The starting design was a 63-residue minibinder modelled against a serine aminopeptidase S33 domain-containing protein, which it met mainly through two loops and its C-terminal end. All structures and outcomes described here were predicted by computation, and none was measured in an assay.

Target sequence, possibly a single domain of the protein: MSEPPYPTREFTHAHDGERLSAVSAGPAGRPTVVLLHGAGNGCKERLLPLLADVAAHGGRGLAFDFSGHGGSTGALAELSLRRRFEQAVAVLDAHAPAPGPLVLVGFSMSGQTVADLVRHYGRRVTAVGLCAPAVYASAAWAEPFGTGDGRFSEIIRTPDRWRDSPALTALRSYEGRAVLAVPGTDAVIPPEVTDAVRDALATRARFTHLEFPDAGHRLGQWFHDHPEDRRTFVTALLGAPAPGAA

Starting binder sequence: MEKVQIKNEKGKVLAISEIDPKKFNIESVTVEEYESDEDYMIFSLIFKNKKGKEKKKKIFLKF

Predicted starting complex, target first:
């Protein structure tokens, strides 16, 4: 028996002369769970099954496309880590306003974005999920992804520069619930980056480490295609659903 | 120096490259091939001059 699709609400959010395509699902319950896609050809549509599982657990899911991605306007060439942060803040302030708690989920590049948002929102963030996360050298912050003939790419490919990332400082100070989801066959994220993120989160957070031994780097696609692993991740992030007086 | 916008089929600007059209008498620039995944994009560009000669350039973006 197929379950009926969980109702979603599509909308756009105007920001800085652009329109950001967004989607929400689930009741106006608390907390709002924000799903942040990765770089490259990432988009919110790959995260729709995860959004539905958030709603089924009684949360409210929220996802959007960064500029130059999916249904959003704008140029990927002009996007940067800074502009990703600014766009996330604009969407969250409008569609998950204070004082409500936030749960933040980031894939790959959005590991950095989650950490930046943790620093920005402080104690409003009650849980984070980091899926195959990357963190980036501080020098990369404002560099556009597709201009300057690869300047962003040059910085991030320099060995060990990522170790100065402010993301690691933010994660070391984070005290809420944290789930780190690691694919077993990741050819993109070096093990030392994953180890640094793990060690940072384990410092003060209520930390859970999940491994998916058959998954590759694209954990968003993995969760799209593997309902049991997706459910394991959501349960670790949000706790068991309360399907009644169980 | 001129800026060349590299767009996907939906018109989204994925990269911007600077070229000096004087050095090759450039008549046109086209994207021959484009490949992307979550952690990279590769663009192969073909520059043609007025004599029909071609030069190729690859742009690699790592995320």
């Amino acid at each position: 028996m197929s379950e009926p699709p969980y109702p979603t609400r599509e909308f756009t959010h105007a920001h800085d002369g652009e329109r950001l395509s967004a989607v929400s699902a689930g009741p106006a319950g608390r907390p709002t769970v924000v799903l942040l896609h990765g770089a490259g050809n990432g988009c919110k549509e790959r995260l729709l099954p995860l959004l539905a599982d958030v709603a089924a657990h009684g949360g409210r899911g929220l996802a959007f496309d960064f500029s130059g991605h999916g249904g959003s306007t704008g140029a990927l060439a002009e996007l940067s880590l800074r502009r990703r942060f600014e766009q996330a803040v604009a969407v969250l302030d409008a569609h998950a306003p204070a004082p409500g708690p936030l749960v933040l989920v980031g894939f790959s590049m959005s590991g950095q974005t989650v950490a930046d948002l943790v620093r920005h929102y402080g104690r409003r963030v009650t849980a984070v999920g980091l899926c195959a996360p990357a963190v980036y050298a501080s020098a990369a912050w404002a560099e556009p992804f597709g201009t300057g003939d690869g300047r962003f790419s040059e910085i991030i490919r320099t060995p060990d520069r990522w170790r100065d990332s402010p993301a690691l400082t933010a994660l070391r100070s984070y005290e809420g619930r944290a789930v780190l989801a690691v694919p077993g066959t990741d050819a993109v994220i070096p093990p030392e980056v994953t180890d640094a993120v793990r060690d940072a989160l384990a410092t003060r957070a209520r930390f859970t480490h999940l491994e998916f031994p058959d998954a590759g780097h694209r954990l968003g696609q993995w969760f799209h295609d593997h309902p049991e692993d997706r459910r394991t991740f959501v349960t670790a992030l949000l706790g068991a659903p309360a399907p009644g007086a169980a | 120096m001129e800026k060349v916008q590299i767009k996907n089929e939906k018109g989204k600007v994925l990269a911007i490259s600077e070229i000096d059209p004087k050095k090759f008498n450039i008549e046109s620039v086209t994207v021959e091939e484009y490949e992307s995944d979550e952690d990279y994009m590769i663009f192969s560009l073909i520059f043609k001059n007025k004599k029909g000669k071609e030069k190729k350039k690859k742009i690699f973006l790592k995320f």

The binder loop from Lys12 to Ile16 formed backbone hydrogen bonds with target Leu76, Ala77 and Gly146. In an acidic second loop, binder Asp37 and Glu38 made salt bridges to target Arg218 and Arg46, respectively. The binder's last strand passed target Ser153, Ile156 and Arg157, and its terminal Phe63 rested among target Ala39, Gly40, Leu76, Met109 and Phe145.

## Variant 1: positions 61 and 63

Binder Leu61, which lay against target Gly146, was changed to Phe, and Phe63, in its largely nonpolar pocket, to Tyr. The pair was computed to be strongly unfavorable, and the starting design was kept. No reliable binding pose emerged. The pocket may have resisted a hydroxyl group, or a ring at position 61 may have crowded the target backbone.

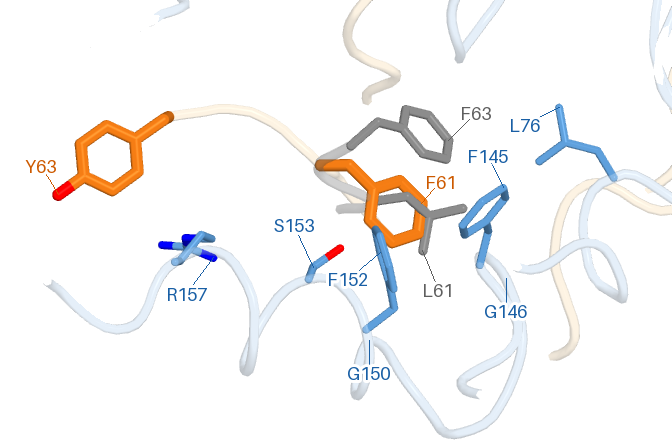
Binder Phe63 to Tyr and Leu61 to Phe are overlaid on the earlier pose, with old side chains gray, new ones orange and target residues, including Leu76, Phe145 and Gly146, blue. In every panel, a dashed line is a polar contact in that particular model; only those that persist from model to model count as bonds in the text.

## Variant 2: positions 60 and 62

The replacements Phe60 to Glu and Lys62 to Ser altered two binder residues that touched target Arg157, with Lys62 also meeting Ser153 and Ile156. Their effect was computed to be about neutral, and they were not adopted. Ser62 hydrogen-bonded to target Arg157, while Glu60 only grazed the surface. The new bond may have been offset by lost packing.

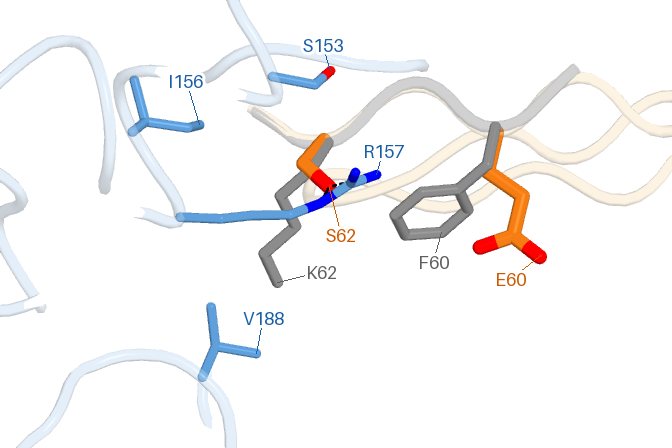
Binder Lys62 to Ser and Phe60 to Glu are shown with target Ser153, Ile156 and Arg157.

## Variant 3: positions 13 and 60

Binder Val13 to Glu was combined with Phe60 to Met. The valine had touched target Ala75 and paired with the backbone of Leu76 and Ala77, and the phenylalanine had leaned on target Arg157. This variant was computed to be highly unfavorable and was discarded. It could not be placed with confidence, perhaps because a charged residue disturbed the extended backbone that a beta-branched valine tends to support, although Met60 could also have contributed.

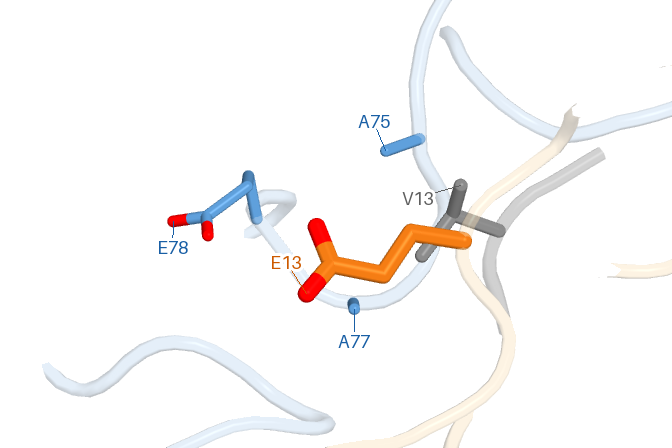
Binder Val13 to Glu is overlaid on the earlier pose beside target Ala75, Ala77 and Glu78.

## Variant 4: positions 12 and 28

Binder Lys12, which touched target Gly68 and hydrogen-bonded to the backbone of Ser72, was changed to Gln, and Ser28, with no stable target contact, to Glu. Computed to be favorable, this variant became the best design so far. Gln12 kept the lysine's contacts and added a hydrogen bond to the backbone of target Gly70. Elsewhere, binder Leu14, Ser36 and Met41 gained contacts with target Ala77, Asn41 and Leu76, respectively, while binder Glu38 lost its backbone bond to target Gly40. An amide, able to donate and accept hydrogen bonds, plausibly suited this stretch of target backbone. Glu28 stayed out of contact, but an indirect effect could not be excluded.

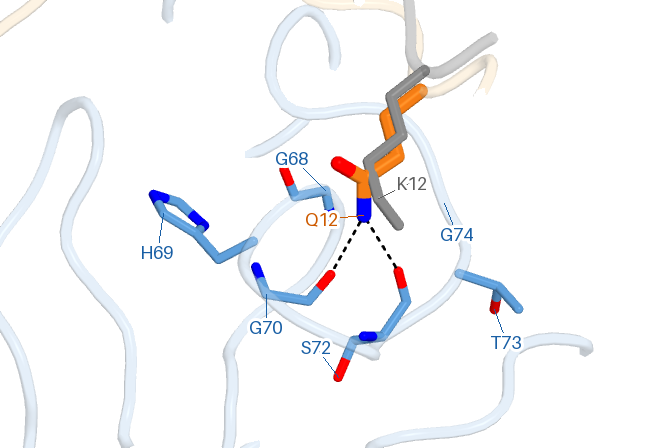
Binder Lys12 to Gln is shown with target Gly68, Gly70 and Ser72.

## Variant 5: position 16

Binder Ile16 to His replaced a residue that sat against target Ala77 and Thr147 and shared a backbone hydrogen bond with Gly146. On its own, it was computed to be strongly unfavorable and was rejected. No dependable pose remained, suggesting that a flat, polar ring could not substitute for a branched aliphatic group between these target segments.

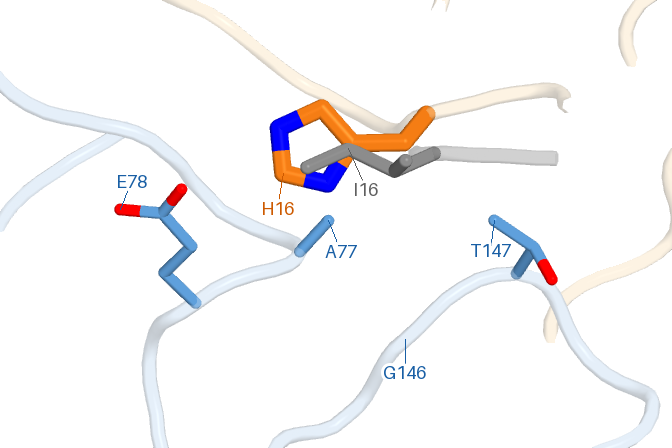
Binder Ile16 to His appears beside target Ala77, Gly146 and Thr147.

## Variant 6: position 39

Binder Asp39, which rested on target Val188, was changed to Asn. The replacement was computed to be unfavorable, so Asp39 stayed. Asn39 still touched Val188, and binder Glu38 regained its bond to target Gly40, leaving the result unexplained by contacts. Since the shape hardly changed, the negative charge may have mattered.

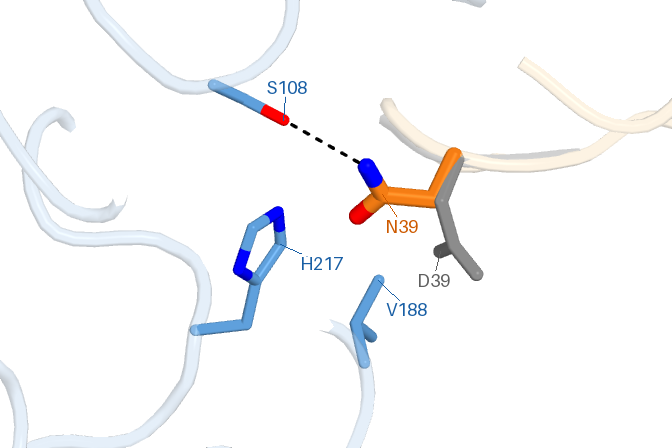
Binder Asp39 to Asn is shown with target Ser108, Val188 and His217.

## Variant 7: positions 16 and 38

Binder Ile16 to Leu, beside target Ala77 and Thr147, came with Glu38 to Ala, where the glutamate had paired with target Arg46 and lain against Arg218. Together they were computed to be very unfavorable, and neither was kept. The binding pose became uncertain. Alanine cannot form the salt bridge, and leucine branches differently from isoleucine, so either could have been responsible.

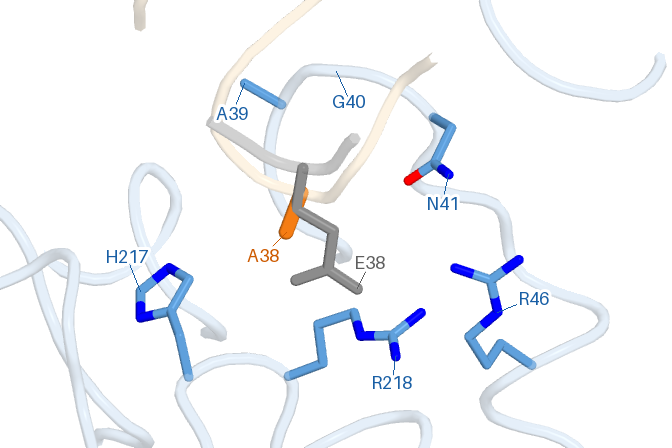
Binder Glu38 to Ala is shown among target Asn41, Arg46 and Arg218.

## Variant 8: positions 12, 13, 15 and 37

The binder received Gln12 to Ser, Val13 to Met, Ala15 to Val and Asp37 to Ser. Gln12 had bonded to target Gly70 and Ser72, Val13 had touched Ala75, Ala15 had skimmed Ala77 and Gly146, and Asp37 had paired with Arg218. The set was computed to be strongly unfavorable and was dropped. No trustworthy pose was found. Shorter reach at position 12 and lost charge at 37 were possible causes, though neither was isolated.

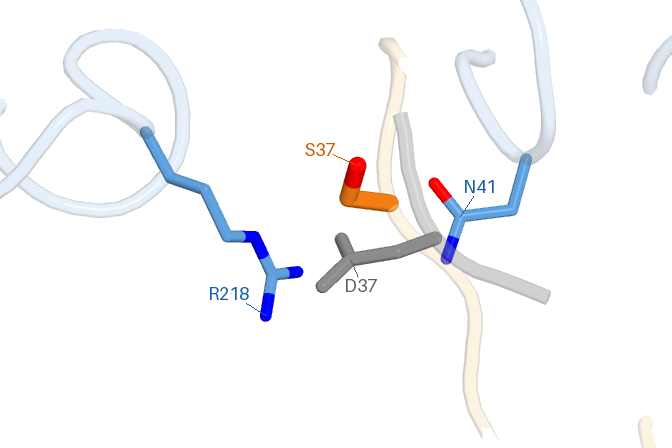
Binder Asp37 to Ser appears with target Asn41 and Arg218.

## Variant 9: positions 15, 38, 61 and 63

This variant combined binder Ala15 to Lys, Glu38 to Lys, Leu61 to Tyr and Phe63 to Met. Ala15 and Leu61 had bordered target Gly146, Glu38 had paired with target Arg46, and Phe63 had occupied the nonpolar pocket. It was computed to be highly unfavorable, leaving the best design so far unchanged. Without a reliable pose, the cause could only be inferred: lysine might be repelled by the target arginines, and methionine might fill the pocket less well than a ring.

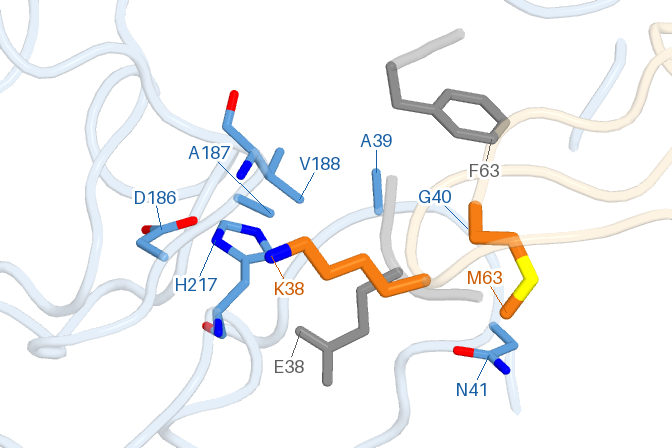
Binder Phe63 to Met and Glu38 to Lys are overlaid on the earlier pose near target Ala39, Gly40, Asn41 and His217.

## Variant 10: positions 15, 37, 60 and 61

Binder Ala15 to Glu and Leu61 to Phe, both near target Gly146, accompanied Asp37 to Lys and Phe60 to Tyr, at residues that had met target Arg218 and Arg157, respectively. The combination was computed to be severely unfavorable and was set aside. The binder had no well-defined placement. Reversing the charge facing Arg218 was a plausible cause, although the other replacements could have shared in the loss.

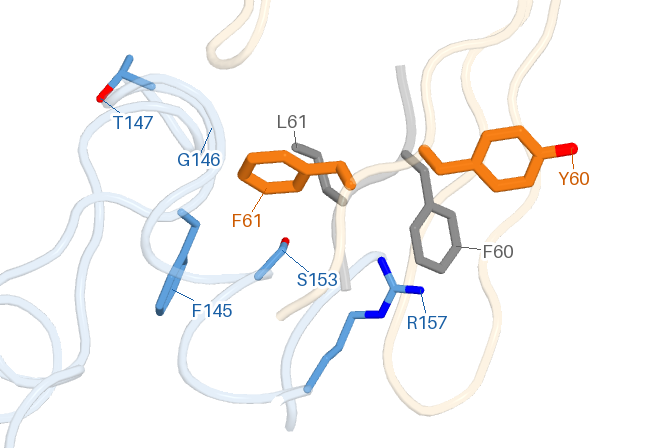
Binder Leu61 to Phe and Phe60 to Tyr are overlaid on the earlier pose with target Gly146, Ser153 and Arg157.

## Variant 11: positions 14 and 37

Binder Leu14, which contacted target Leu76 and Ala77, was changed to Tyr, and Asp37, the partner of target Asn41 and Arg218, to Glu. These replacements were computed to be unfavorable and were not retained. Both new residues preserved the old contacts, while binder Gln12 lost its packing against target Gly68 and binder Glu38 recovered its bond to target Gly40. The larger side chains may have shifted the loops, but the contacts gave no clear explanation.

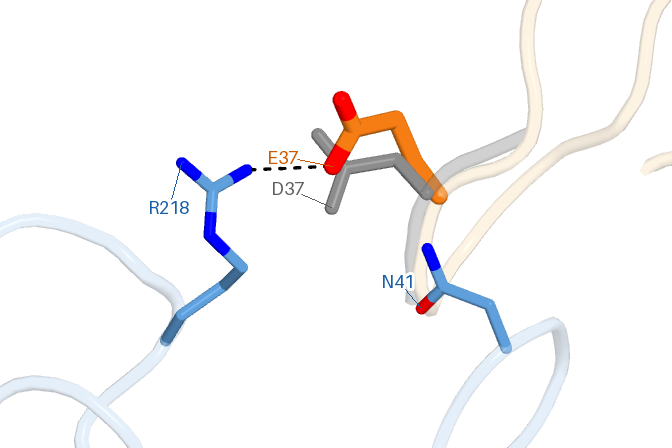
Binder Asp37 to Glu is shown beside target Asn41 and Arg218.

## Variant 12: position 60

Binder Phe60 to Asn removed the ring lying on target Arg157. This replacement was computed to be favorable and joined Gln12 and Glu28 in the best design so far. Asn60 only brushed target Ser153 and Arg157. Binder Glu38 regained its bond to target Gly40, and binder Ser36 lost its bond to target Asn41. The contacts did not readily account for the gain, though a smaller polar residue may have been easier to accommodate here.

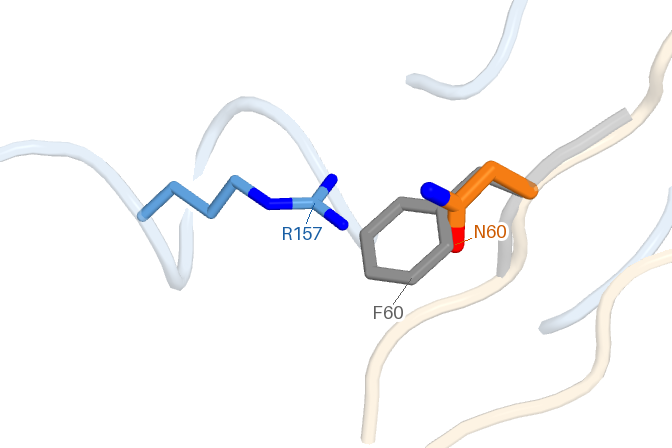
Binder Phe60 to Asn is shown with target Arg157.

## Variant 13: positions 17 and 62

Binder Ser17, which had no persistent target contact, was changed to Pro, and Lys62 to Ser. The lysine had bonded through its backbone to target Ser153 and lain against the similarly charged Arg157. The result was computed to be unfavorable, and the variant was not carried forward. Ser62 now bonded through its backbone to target Tyr136 instead, and binder Asp37 gained packing against target Arg218. Losing hold of the target helix may have outweighed any relief of repulsion.

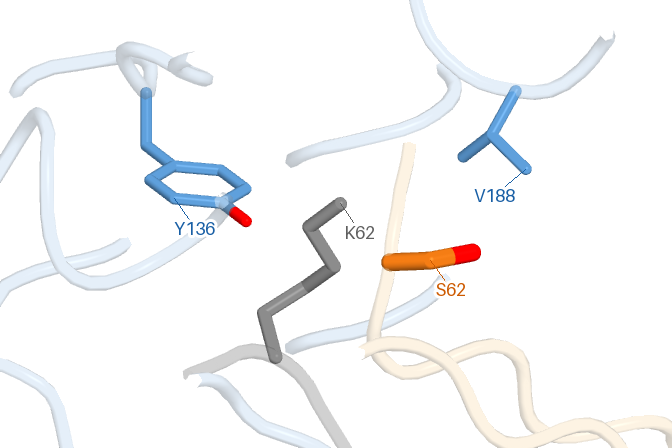
Binder Lys62 to Ser is shown near target Tyr136 and Val188, with the old binder overlaid on the new pose.

## Variant 14: positions 12 and 63

Binder Gln12 to His altered the partner of target Gly68, Gly70 and Ser72, while Phe63 to Tyr altered the ring among target Leu76, Met109 and Phe145. This pair was computed to be strongly unfavorable and was discarded. As in the other variant carrying Tyr63, no convincing pose was obtained. That pattern suggested a cost for burying the hydroxyl, although Tyr63 was never tested alone.

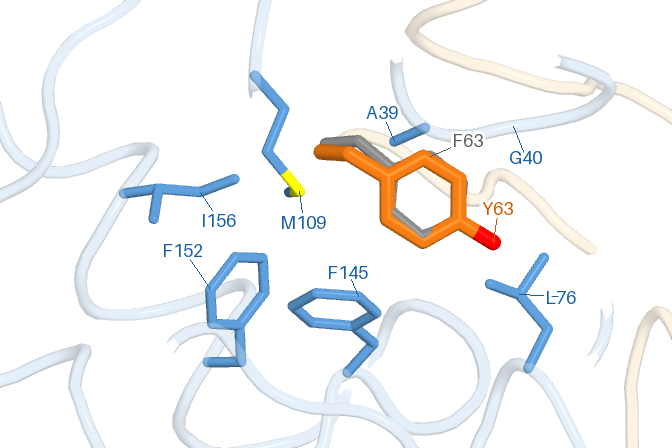
Binder Phe63 to Tyr appears among target Leu76, Met109, Phe145 and Phe152.

## Variant 15: positions 17, 47, 60 and 62

Binder Ser17 to Pro and Phe47 to Leu, at sites without stable target contacts, were combined with Asn60 to Glu and Lys62 to Ser, both beside target Ser153 and Arg157. The variant was computed to be favorable and became the best design so far. Ser62 kept the backbone bond to target Ser153, packed against Ser153, Ile156 and Arg157, and hydrogen-bonded to Arg157. Glu60 bonded to that arginine through its backbone, Pro17 lightly touched target Gly146 and Gly148, and Leu47 remained out of contact. Binder Ser36 also recovered its bond to target Asn41. Because Pro17 with Ser62 had been unfavorable, Glu60, Leu47 or both apparently made the difference, perhaps by holding the strand against the target helix.

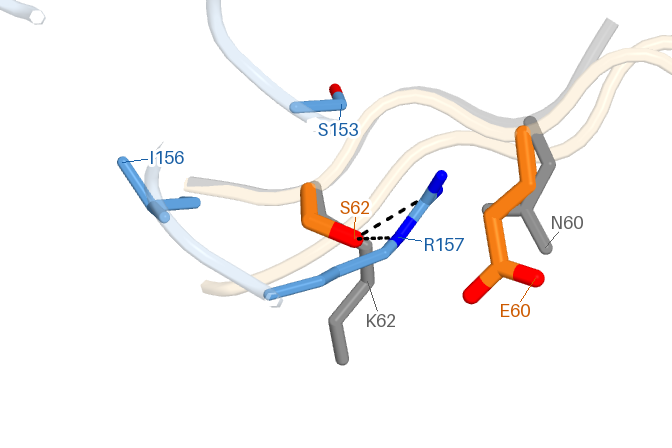
Binder Lys62 to Ser and Asn60 to Glu are shown with target Ser153, Ile156 and Arg157.

## The resulting design and the target's preferences

Variant 15 was the best design overall, with a confidently predicted interface, and was computed to be far more favorable than the start. It carried Lys12 to Gln, Ser17 to Pro, Ser28 to Glu, Phe47 to Leu, Phe60 to Glu and Lys62 to Ser.

Final binder sequence: MEKVQIKNEKGQVLAIPEIDPKKFNIEEVTVEEYESDEDYMIFSLILKNKKGKEKKKKIELSF

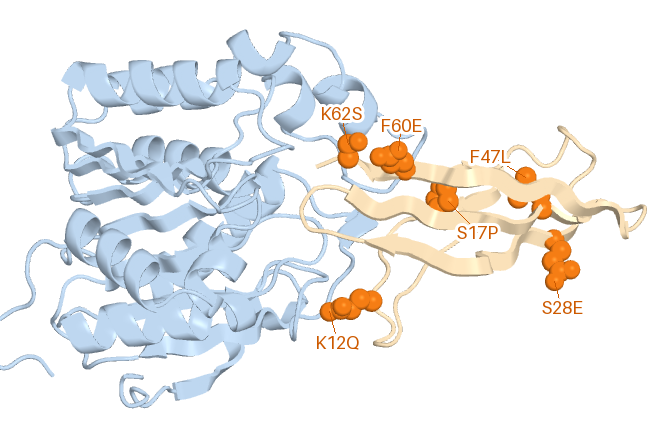
The whole final complex is shown with the target pale blue, the binder pale orange and side chains that differ from the start as orange spheres.

In the binder's first loop, the predictions favored Gln12 for bonding to the target backbone, with aliphatic Val13, Leu14 and Ile16 along target Ala75 to Ala77. In the second, they favored acidic Asp37, Glu38 and Asp39, facing target Arg218, Arg46 and Val188. At the C-terminus, they favored keeping Leu61 against target Gly146 and Phe63 in the nonpolar pocket. Polar residues suited the approach to target Arg157, where Asn60 helped alone, whereas Glu60 with Ser62 improved the design only alongside other replacements.

The predictions argued most directly against histidine at binder position 16 and a neutral amide at 39. With less certainty, because the replacements came in groups, they also disfavored removing or reversing the charges at 37 and 38, replacing Val13, placing aromatic rings at 14 or 61, and adding a hydroxyl to Phe63.